The target was the probable chemoreceptor glutamine deamidase CheD from Burkholderiales.

Target sequence: MPYSHAAQAGPCELLLQPGDYFVGGGGCRVRTLLGSCVSIVLWDPLRRIGAMSHFLLARRPAGCRQPSARYADDALALMATRLGALGVDLRRCEARIFGGADMFGRPPRAGLPRIGLENGECARQLLSERGIAVHGEHLFGSAYRVIVFEPGSGAVWLRHGGAGLVH

Starting nanobody (VHH), numbered sequentially along the chain: QVQLAESGGGLVQPGGSLRLSCSASGGISGILDMGWYRQAPGKQRELVASIAVEYPDYTNYADSVKGRFTISRDNVEKRVYLEMNNLKPEDTAVYYCNAFAISKEYWGQGTQVTVSS

Folding the sequences together gives this model.
């Protein structure tokens, strides 16, 4: 059964756990906390419906065949399917990307991509490949982020390391 | 609505230590992070340290206090502490507790810290 914003009608506040995603409309505020993980927020201003992810890694491990919103490409695909079932044209959506911090300060010369960097770059690439316009980013750095998304209005609040920003 | 109460400020000599405490009451289940800001006379308010509430100890510090100040929280009682060591005259300021809950900031009344001048 496709997820419907009618099941979340009325005031609600949701914490999006790592590996979860949300699709829905008004009456909800969806929040998450990001270290090296990344959140893609999609919003359709016409229908006032949005989606939000909290993925941990850019892609599934080799041999894993089951899609999971823990992975960037799967999270975006799952959100796209649910939004499409609600009549949303993704190319009309406004996207925002948050997260990808390096909380523990590894040297940039390590030769391997850091998880936060890989996640943020993957989110950019996936959105570009689908032709979804990115209206804002707050990526990388060394501090955690708190995100609050209100799908009914499209508003996003960002706190970066305890410093408040209002969308 | 969240209410914040600070304690622990005072007068201390350079090199000394203080511990600030902040307790939150009211609608505390929605608090996402807490922290400390400070404002010296004639200066803008600046972040000192912050800590996320719902995940393992994600913290952030201003560069000027790293290694000297430690933020921590009591997991049971939405209470935040700032341990301030090796205090310097430059740390003299009013220290404000801060919390972010949902889409709104809350501020305490402030507690004065004076490092003897």
């Amino acid at each position: 059964m496709p997820y419907s914003h009618a099941a979340q009608a009325g005031p609600c506040e949701l914490l999006l756990q790592p590996g979860d995603y949300f699709v829905g409309g008004g009456g909800c505020r969806v929040r998450t906390l990001l270290g090296s993980c990344v959140s893609i927020v999609l919003w359709d201003p016409l229908r006032r419906i949005g989606a939000m992810s909290h993925f941990l890694l850019a892609r599934r491990p080799a041999g894993c065949r089951q899609p999971s919103a823990r992975y960037a490409d799967d999270a975006l695909a799952l959100m796209a399917t649910r939004l499409g079932a609600l009549g949303v044209d993704l190319r009309r959506c406004e996207a925002r990307i948050f997260g990808g911090a390096d909380m523990f300060g590894r040297p940039p010369r390590a030769g391997l991509p850091r998880i936060g960097l890989e996640n943020g770059e993957c989110a950019r690439q996936l959105l570009s490949e689908r032709g979804i316009a990115v209206h804002g980013e707050h990526l990388f750095g060394s501090a955690y982020r708190v995100i609050v998304f209100e799908p009914g209005s499209g508003a996003v609040w960002l706190r970066h390391g305890g410093a408040g920003l209002v969308h | 609505q969240v209410q914040l109460a600070e304690s622990g400020g005072g007068l201390v000599q350079p090199g000394g230590s203080l511990r600030l405490s902040c307790s939150a009451s009211g609608g505390i289940s929605g608090i996402l992070d807490m922290g400390w800001y400070r404002q010296a006379p004639g200066k803008q308010r600046e972040l000192v340290a912050s800590i996320a509430v719902e995940y393992p100890d994600y913290t952030n510090y201003a560069d000027s206090v790293k290694g000297r100040f430690t933020i921590s929280r009591d997991n049971v009682e939405k209470r935040v502490y700032l341990e301030m060591n090796n205090l310097k005259p430059e740390d003299t300021a009013v220290y404000y507790c801060n919390a972010f809950a949902i889409s709104k900031e809350y501020w305490g009344q402030g507690t004065q810290v004076t490092v003897s001048s």

Nothing was measured in the lab; every structure and effect described here is a computational prediction.

The first variant carried S50Y in CDR2, where the binder's Ser50 formed hydrogen bonds with target Tyr144 and the backbone of Gly161 and Gly162. It ranked lower than the starting design, which remained the current lead. No reliable binding pose emerged, possibly because a tyrosine ring was too large for the space the serine had occupied.

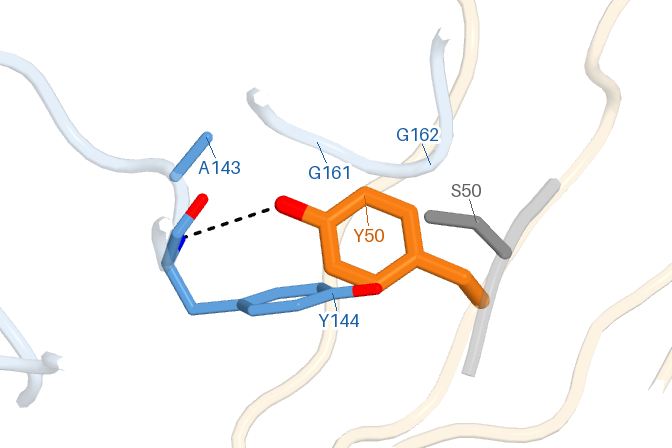
S50Y beside target Tyr144, Gly161 and Gly162, with the old side chain in gray, the new one in orange and target residues in blue. These views use one predicted model apiece and draw its polar contacts as dashes; only those that persist from model to model count as bonds in the text.

A52M/Y55R changed two CDR2 residues: Ala52, which lay against target Leu33 and Tyr144, and Tyr55, which touched target Pro18 and Leu33. The pair was predicted to impair binding and was dropped. The nanobody's placement became uncertain. A long methionine may have crowded the site, or arginine may have suited its nonpolar neighbours poorly, but the two effects could not be separated.

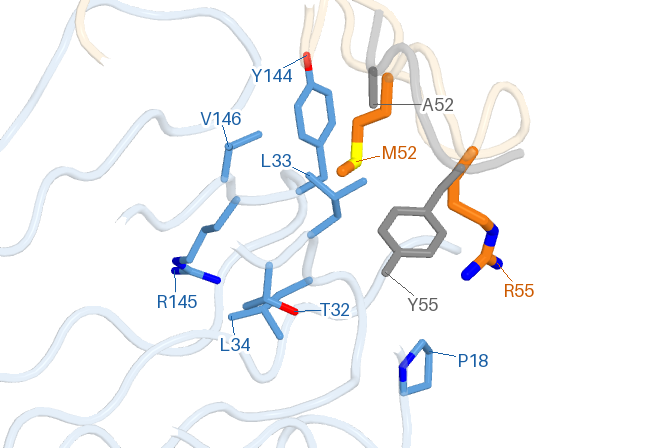
A52M/Y55R with nearby target residues, including Pro18, Leu33 and Tyr144.

In CDR3, F100Y added a hydroxyl to Phe100, whose ring rested on target Val146 and Arg159. Predicted affinity was lower, so phenylalanine stayed. The complex was too uncertain to read contacts from, though the position plausibly had no room for a longer, more polar side chain.

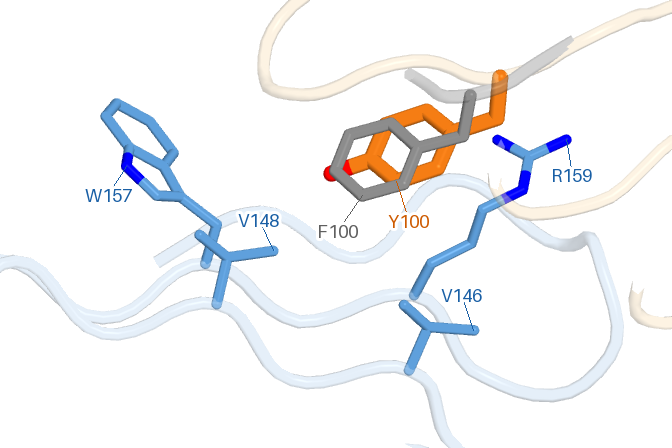
F100Y near target Val146, Val148, Trp157 and Arg159.

Leu32 in CDR1, in contact with target Arg31 and Val146, became aromatic in L32F. This mutation was expected to reduce affinity and was not kept. It gave no dependable pose; a broad, rigid ring may have fitted this patch of target strands less well than leucine did.

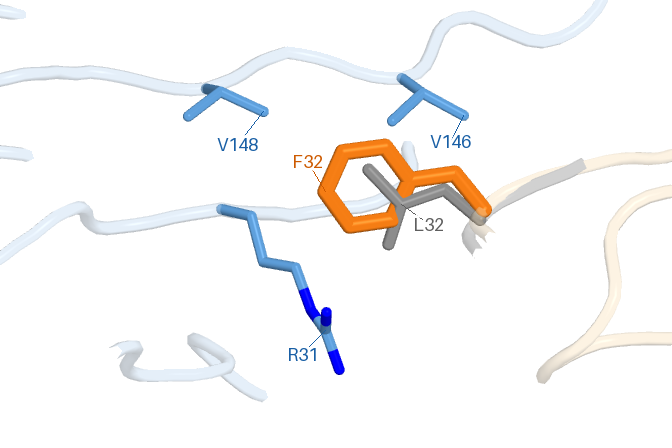
L32F alongside target Arg31, Val146 and Val148.

S50G removed the side chain of binder Ser50, the hydrogen-bonding partner of target Tyr144, Gly161 and Gly162. The mutation was predicted to be harmless, but with no gain the current lead was unchanged. Gly50 only grazed those residues, while the backbone of binder Ile51 picked up a hydrogen bond to Tyr144, perhaps compensating. Together with S50Y, this suggested that small size mattered more here than the serine hydroxyl.

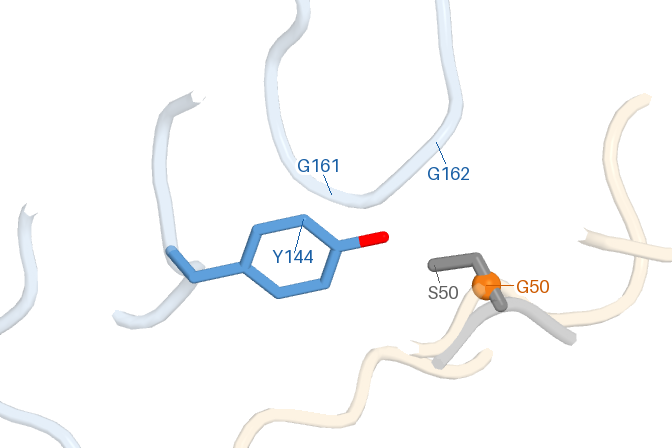
S50G next to target Tyr144, Gly161 and Gly162.

D33R/F100Y combined a charge reversal in CDR1 with the tyrosine tried earlier in place of Phe100, beside target Val146 and Arg159. The binder's Asp33 had a salt bridge to Arg159 and a hydrogen bond to target Tyr144, and packed against both. The variant ranked lower and was set aside. It could not be placed on the target with confidence. An arginine facing Arg159 would probably be repelled, but F100Y had lowered the ranking by itself, so the share due to D33R was unknown.

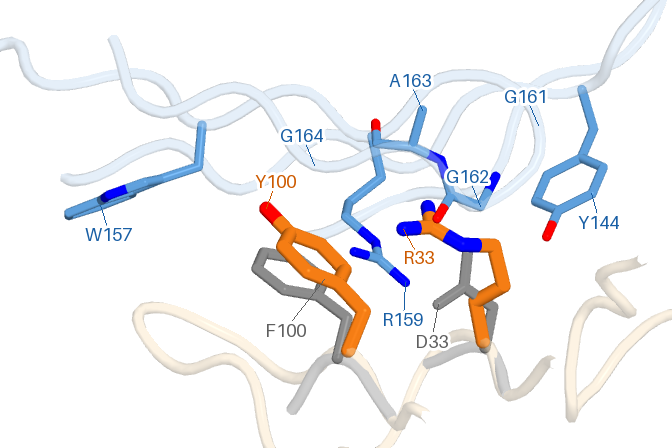
D33R/F100Y laid onto the earlier design's pose, near target Tyr144, Trp157 and Arg159.

A52T/Y58I put two β-branched residues into CDR2. Ala52 had touched target Leu33 and Tyr144, and Tyr58 had covered the same pair along with target Gly35 and Met103. The combination was predicted to be harmful and was discarded. Its binding mode was unresolved. Branching close to the backbone might have disturbed the loop, though either mutation could have been responsible.

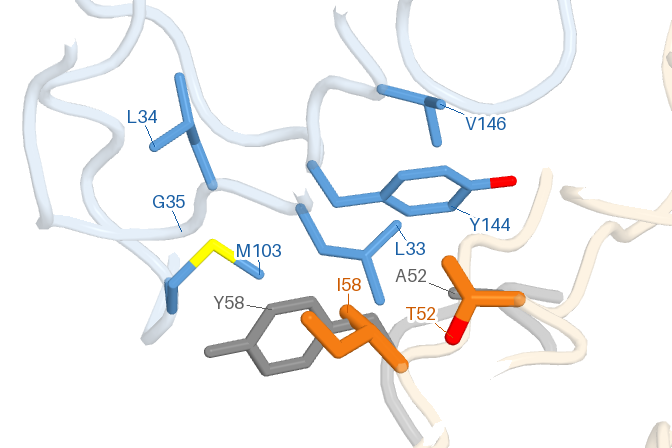
A52T/Y58I among target Leu33, Gly35, Met103 and Tyr144.

Y58A cut binder Tyr58 back to a methyl group, removing the ring that spanned target Leu33, Gly35, Met103 and Tyr144. Predicted affinity was about the same, and the current lead kept its tyrosine. Ala58 touched only Tyr144, which implied that the ring's wider contacts contributed less than their extent suggested.

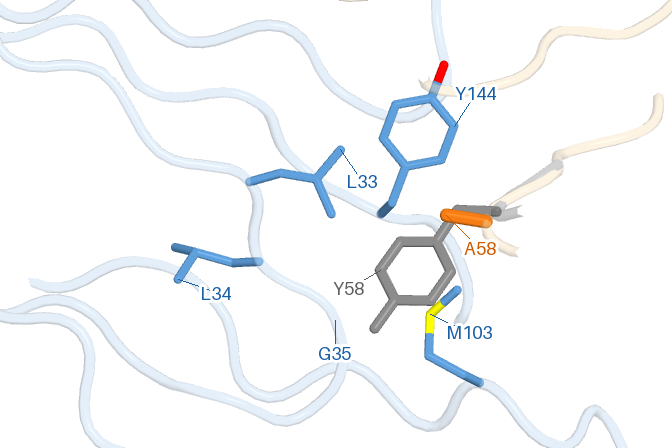
Y58A with target Leu33, Gly35, Met103 and Tyr144.

Y58H offered those same target residues an imidazole in place of the tyrosine ring. This variant ranked lower and was not adopted. No trustworthy pose was obtained. Since alanine had been tolerated, lost bulk was an unlikely cause; histidine's polar nitrogens may instead have lacked partners on this largely nonpolar patch.

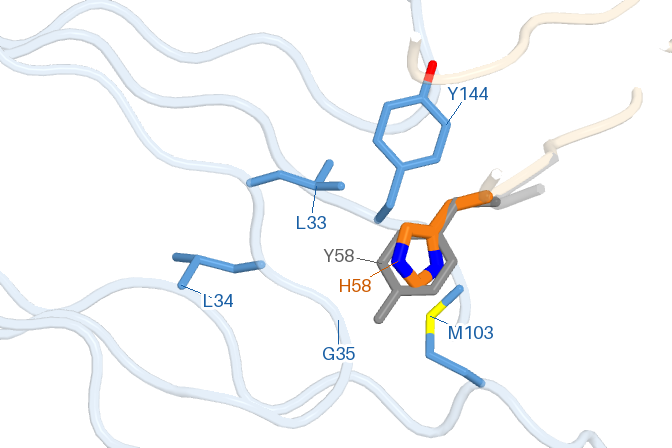
Y58H beside target Leu33, Gly35, Met103 and Tyr144.

A52P introduced proline where binder Ala52 met target Leu33 and Tyr144. It was predicted to improve binding and became the current lead. Pro52 kept both contacts. Elsewhere, binder Ser50 now packed against Tyr144, and binder Ile102 lost touch with target Glu13. Proline restricts the backbone and adds a compact nonpolar surface, so it may have held CDR2 in a shape that fitted around Tyr144.

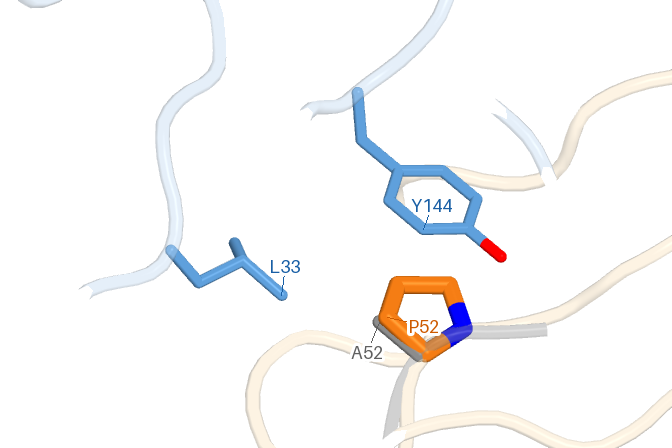
A52P against target Leu33 and Tyr144.

On that background, G30S/Y55N replaced Gly30 in CDR1, which had no consistent target contact, and Tyr55 in CDR2, which now touched only target Leu33. The variant ranked far higher and took over as the current lead. Ser30 also made no lasting contact, and Asn55 merely brushed Leu33. Binder Glu54 gained packing with Leu33, as did binder Ser103 with target Trp157, while binder Tyr58 and Ile102 lost contact with target Leu34 and Val148, respectively. These shifts did not readily explain so large a gain. A change in loop shape was possible, and neither mutation could be credited alone.

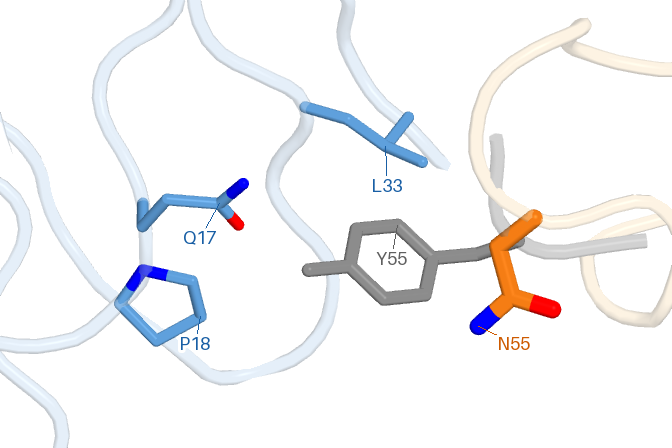
Y55N near target Gln17, Pro18 and Leu33.

V53T exchanged a methyl for a hydroxyl at Val53, a CDR2 residue without any stable target contact. The mutation was predicted to be harmless but brought no advantage, and valine was retained. Thr53 did not engage the target either, which probably explained why a swap of similar shape mattered so little.

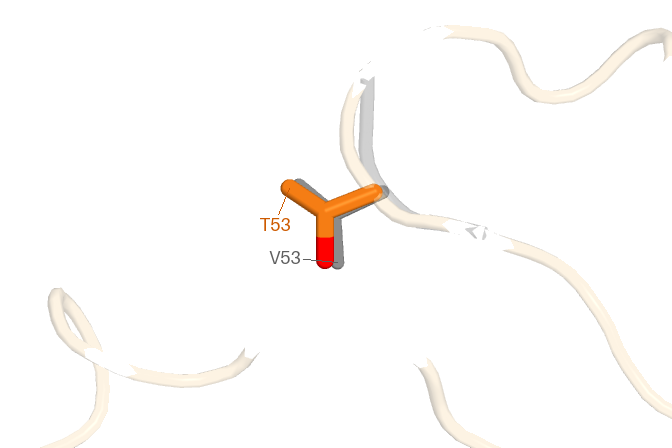
V53T, with no target residue close enough to be drawn.

F100G removed the whole side chain of binder Phe100, which in the current lead leaned on target Arg159. It was expected to enhance affinity and was carried forward. Gly100 hardly reached Arg159, but binder Leu32 gained contacts with target Val148 and Arg159, and binder Asp33 formed a hydrogen bond to the backbone of target Gly162. The contact between binder Ser103 and target Trp157 was lost. Removing the ring may have let CDR1 settle closer to the target, a reading consistent with the lower ranking of the bulkier F100Y.

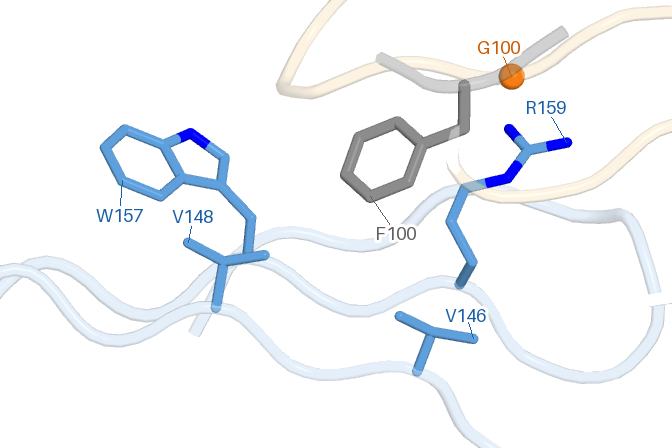
F100G with target Val146, Val148, Trp157 and Arg159.

I102L moved the branch point of Ile102 in CDR3, which sat against target Arg29, Val148 and Trp157. The variant ranked about level with the current lead, so isoleucine stayed. Leu102 reached the same residues, suggesting that this patch accepted either aliphatic shape.

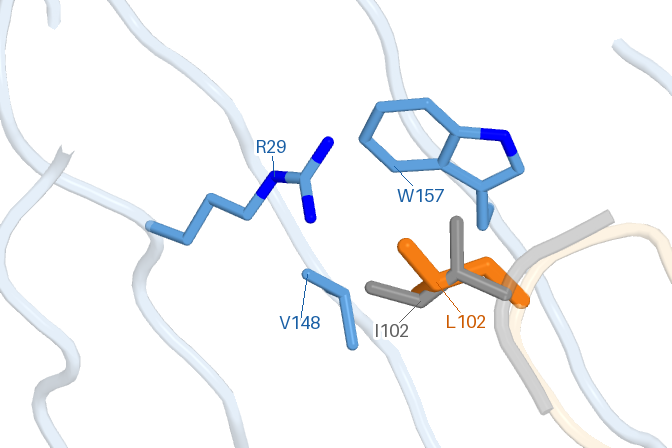
I102L against target Arg29, Val148 and Trp157.

D33W/E105W placed tryptophans at binder Asp33 and Glu105, each of which packed against target Arg159 and formed a salt bridge with it. Asp33 also hydrogen-bonded to target Tyr144 and the Gly162 backbone. Predicted affinity was far lower, and the variant was rejected. No convincing arrangement of the complex was found. Arg159 had lost both acidic partners, and the large indoles probably crowded the polar network around it, although the cost of each mutation was not isolated.

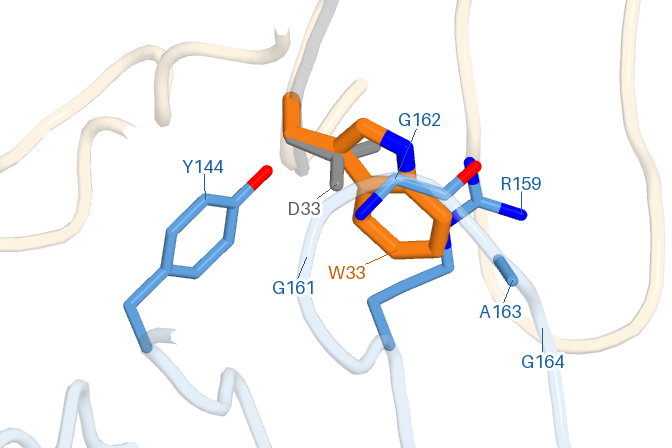
D33W laid onto the earlier design's pose, near target Tyr144, Arg159 and Gly162.

The best design overall carried G30S/A52P/Y55N/F100G. It ranked far higher than the starting nanobody, and its interface was predicted with confidence.

Final sequence: QVQLAESGGGLVQPGGSLRLSCSASGGISSILDMGWYRQAPGKQRELVASIPVENPDYTNYADSVKGRFTISRDNVEKRVYLEMNNLKPEDTAVYYCNAGAISKEYWGQGTQVTVSS

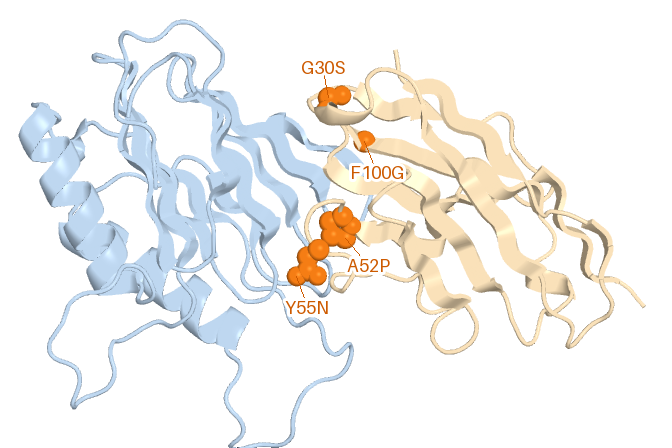
The whole final complex, with the target in pale blue, the binder in pale orange and the side chains that differ from the start as orange spheres.

The predictions favored a binder organized around target Arg159 and Tyr144. In the best design, Arg159 received salt bridges from binder Asp33 and Glu105 and a hydrogen bond from Asn98. Tyr144 was hydrogen-bonded by binder Asp33 and Ser50 and flanked by Pro52, Tyr58 and Asn60. The target backbone at Gly161 and Gly162 took further hydrogen bonds from binder Asp33, Tyr37, Ser50 and Asn60. Binder Glu54 paired with target Arg31, while the aliphatic Leu32 and Ile102 of the binder together covered target Val146, Val148 and Trp157. The roles of Tyr37, Glu54, Asn60 and Asn98 rested on modelled contacts alone, since none was mutated.

On the binder, the rankings favored keeping acids at 33 and 105, a small residue at 50, proline at 52, glycine at 100, leucine at 32 and either isoleucine or leucine at 102. Ser30 and Asn55 were strongly favored as a pair despite little direct contact, and position 58 accepted tyrosine or alanine. The predictions argued against histidine at 58, against the A52M/Y55R and A52T/Y58I pairs, and against added aromatic bulk at 32, 50 or 100. Above all, they disfavored trading both acidic partners of target Arg159 for tryptophans.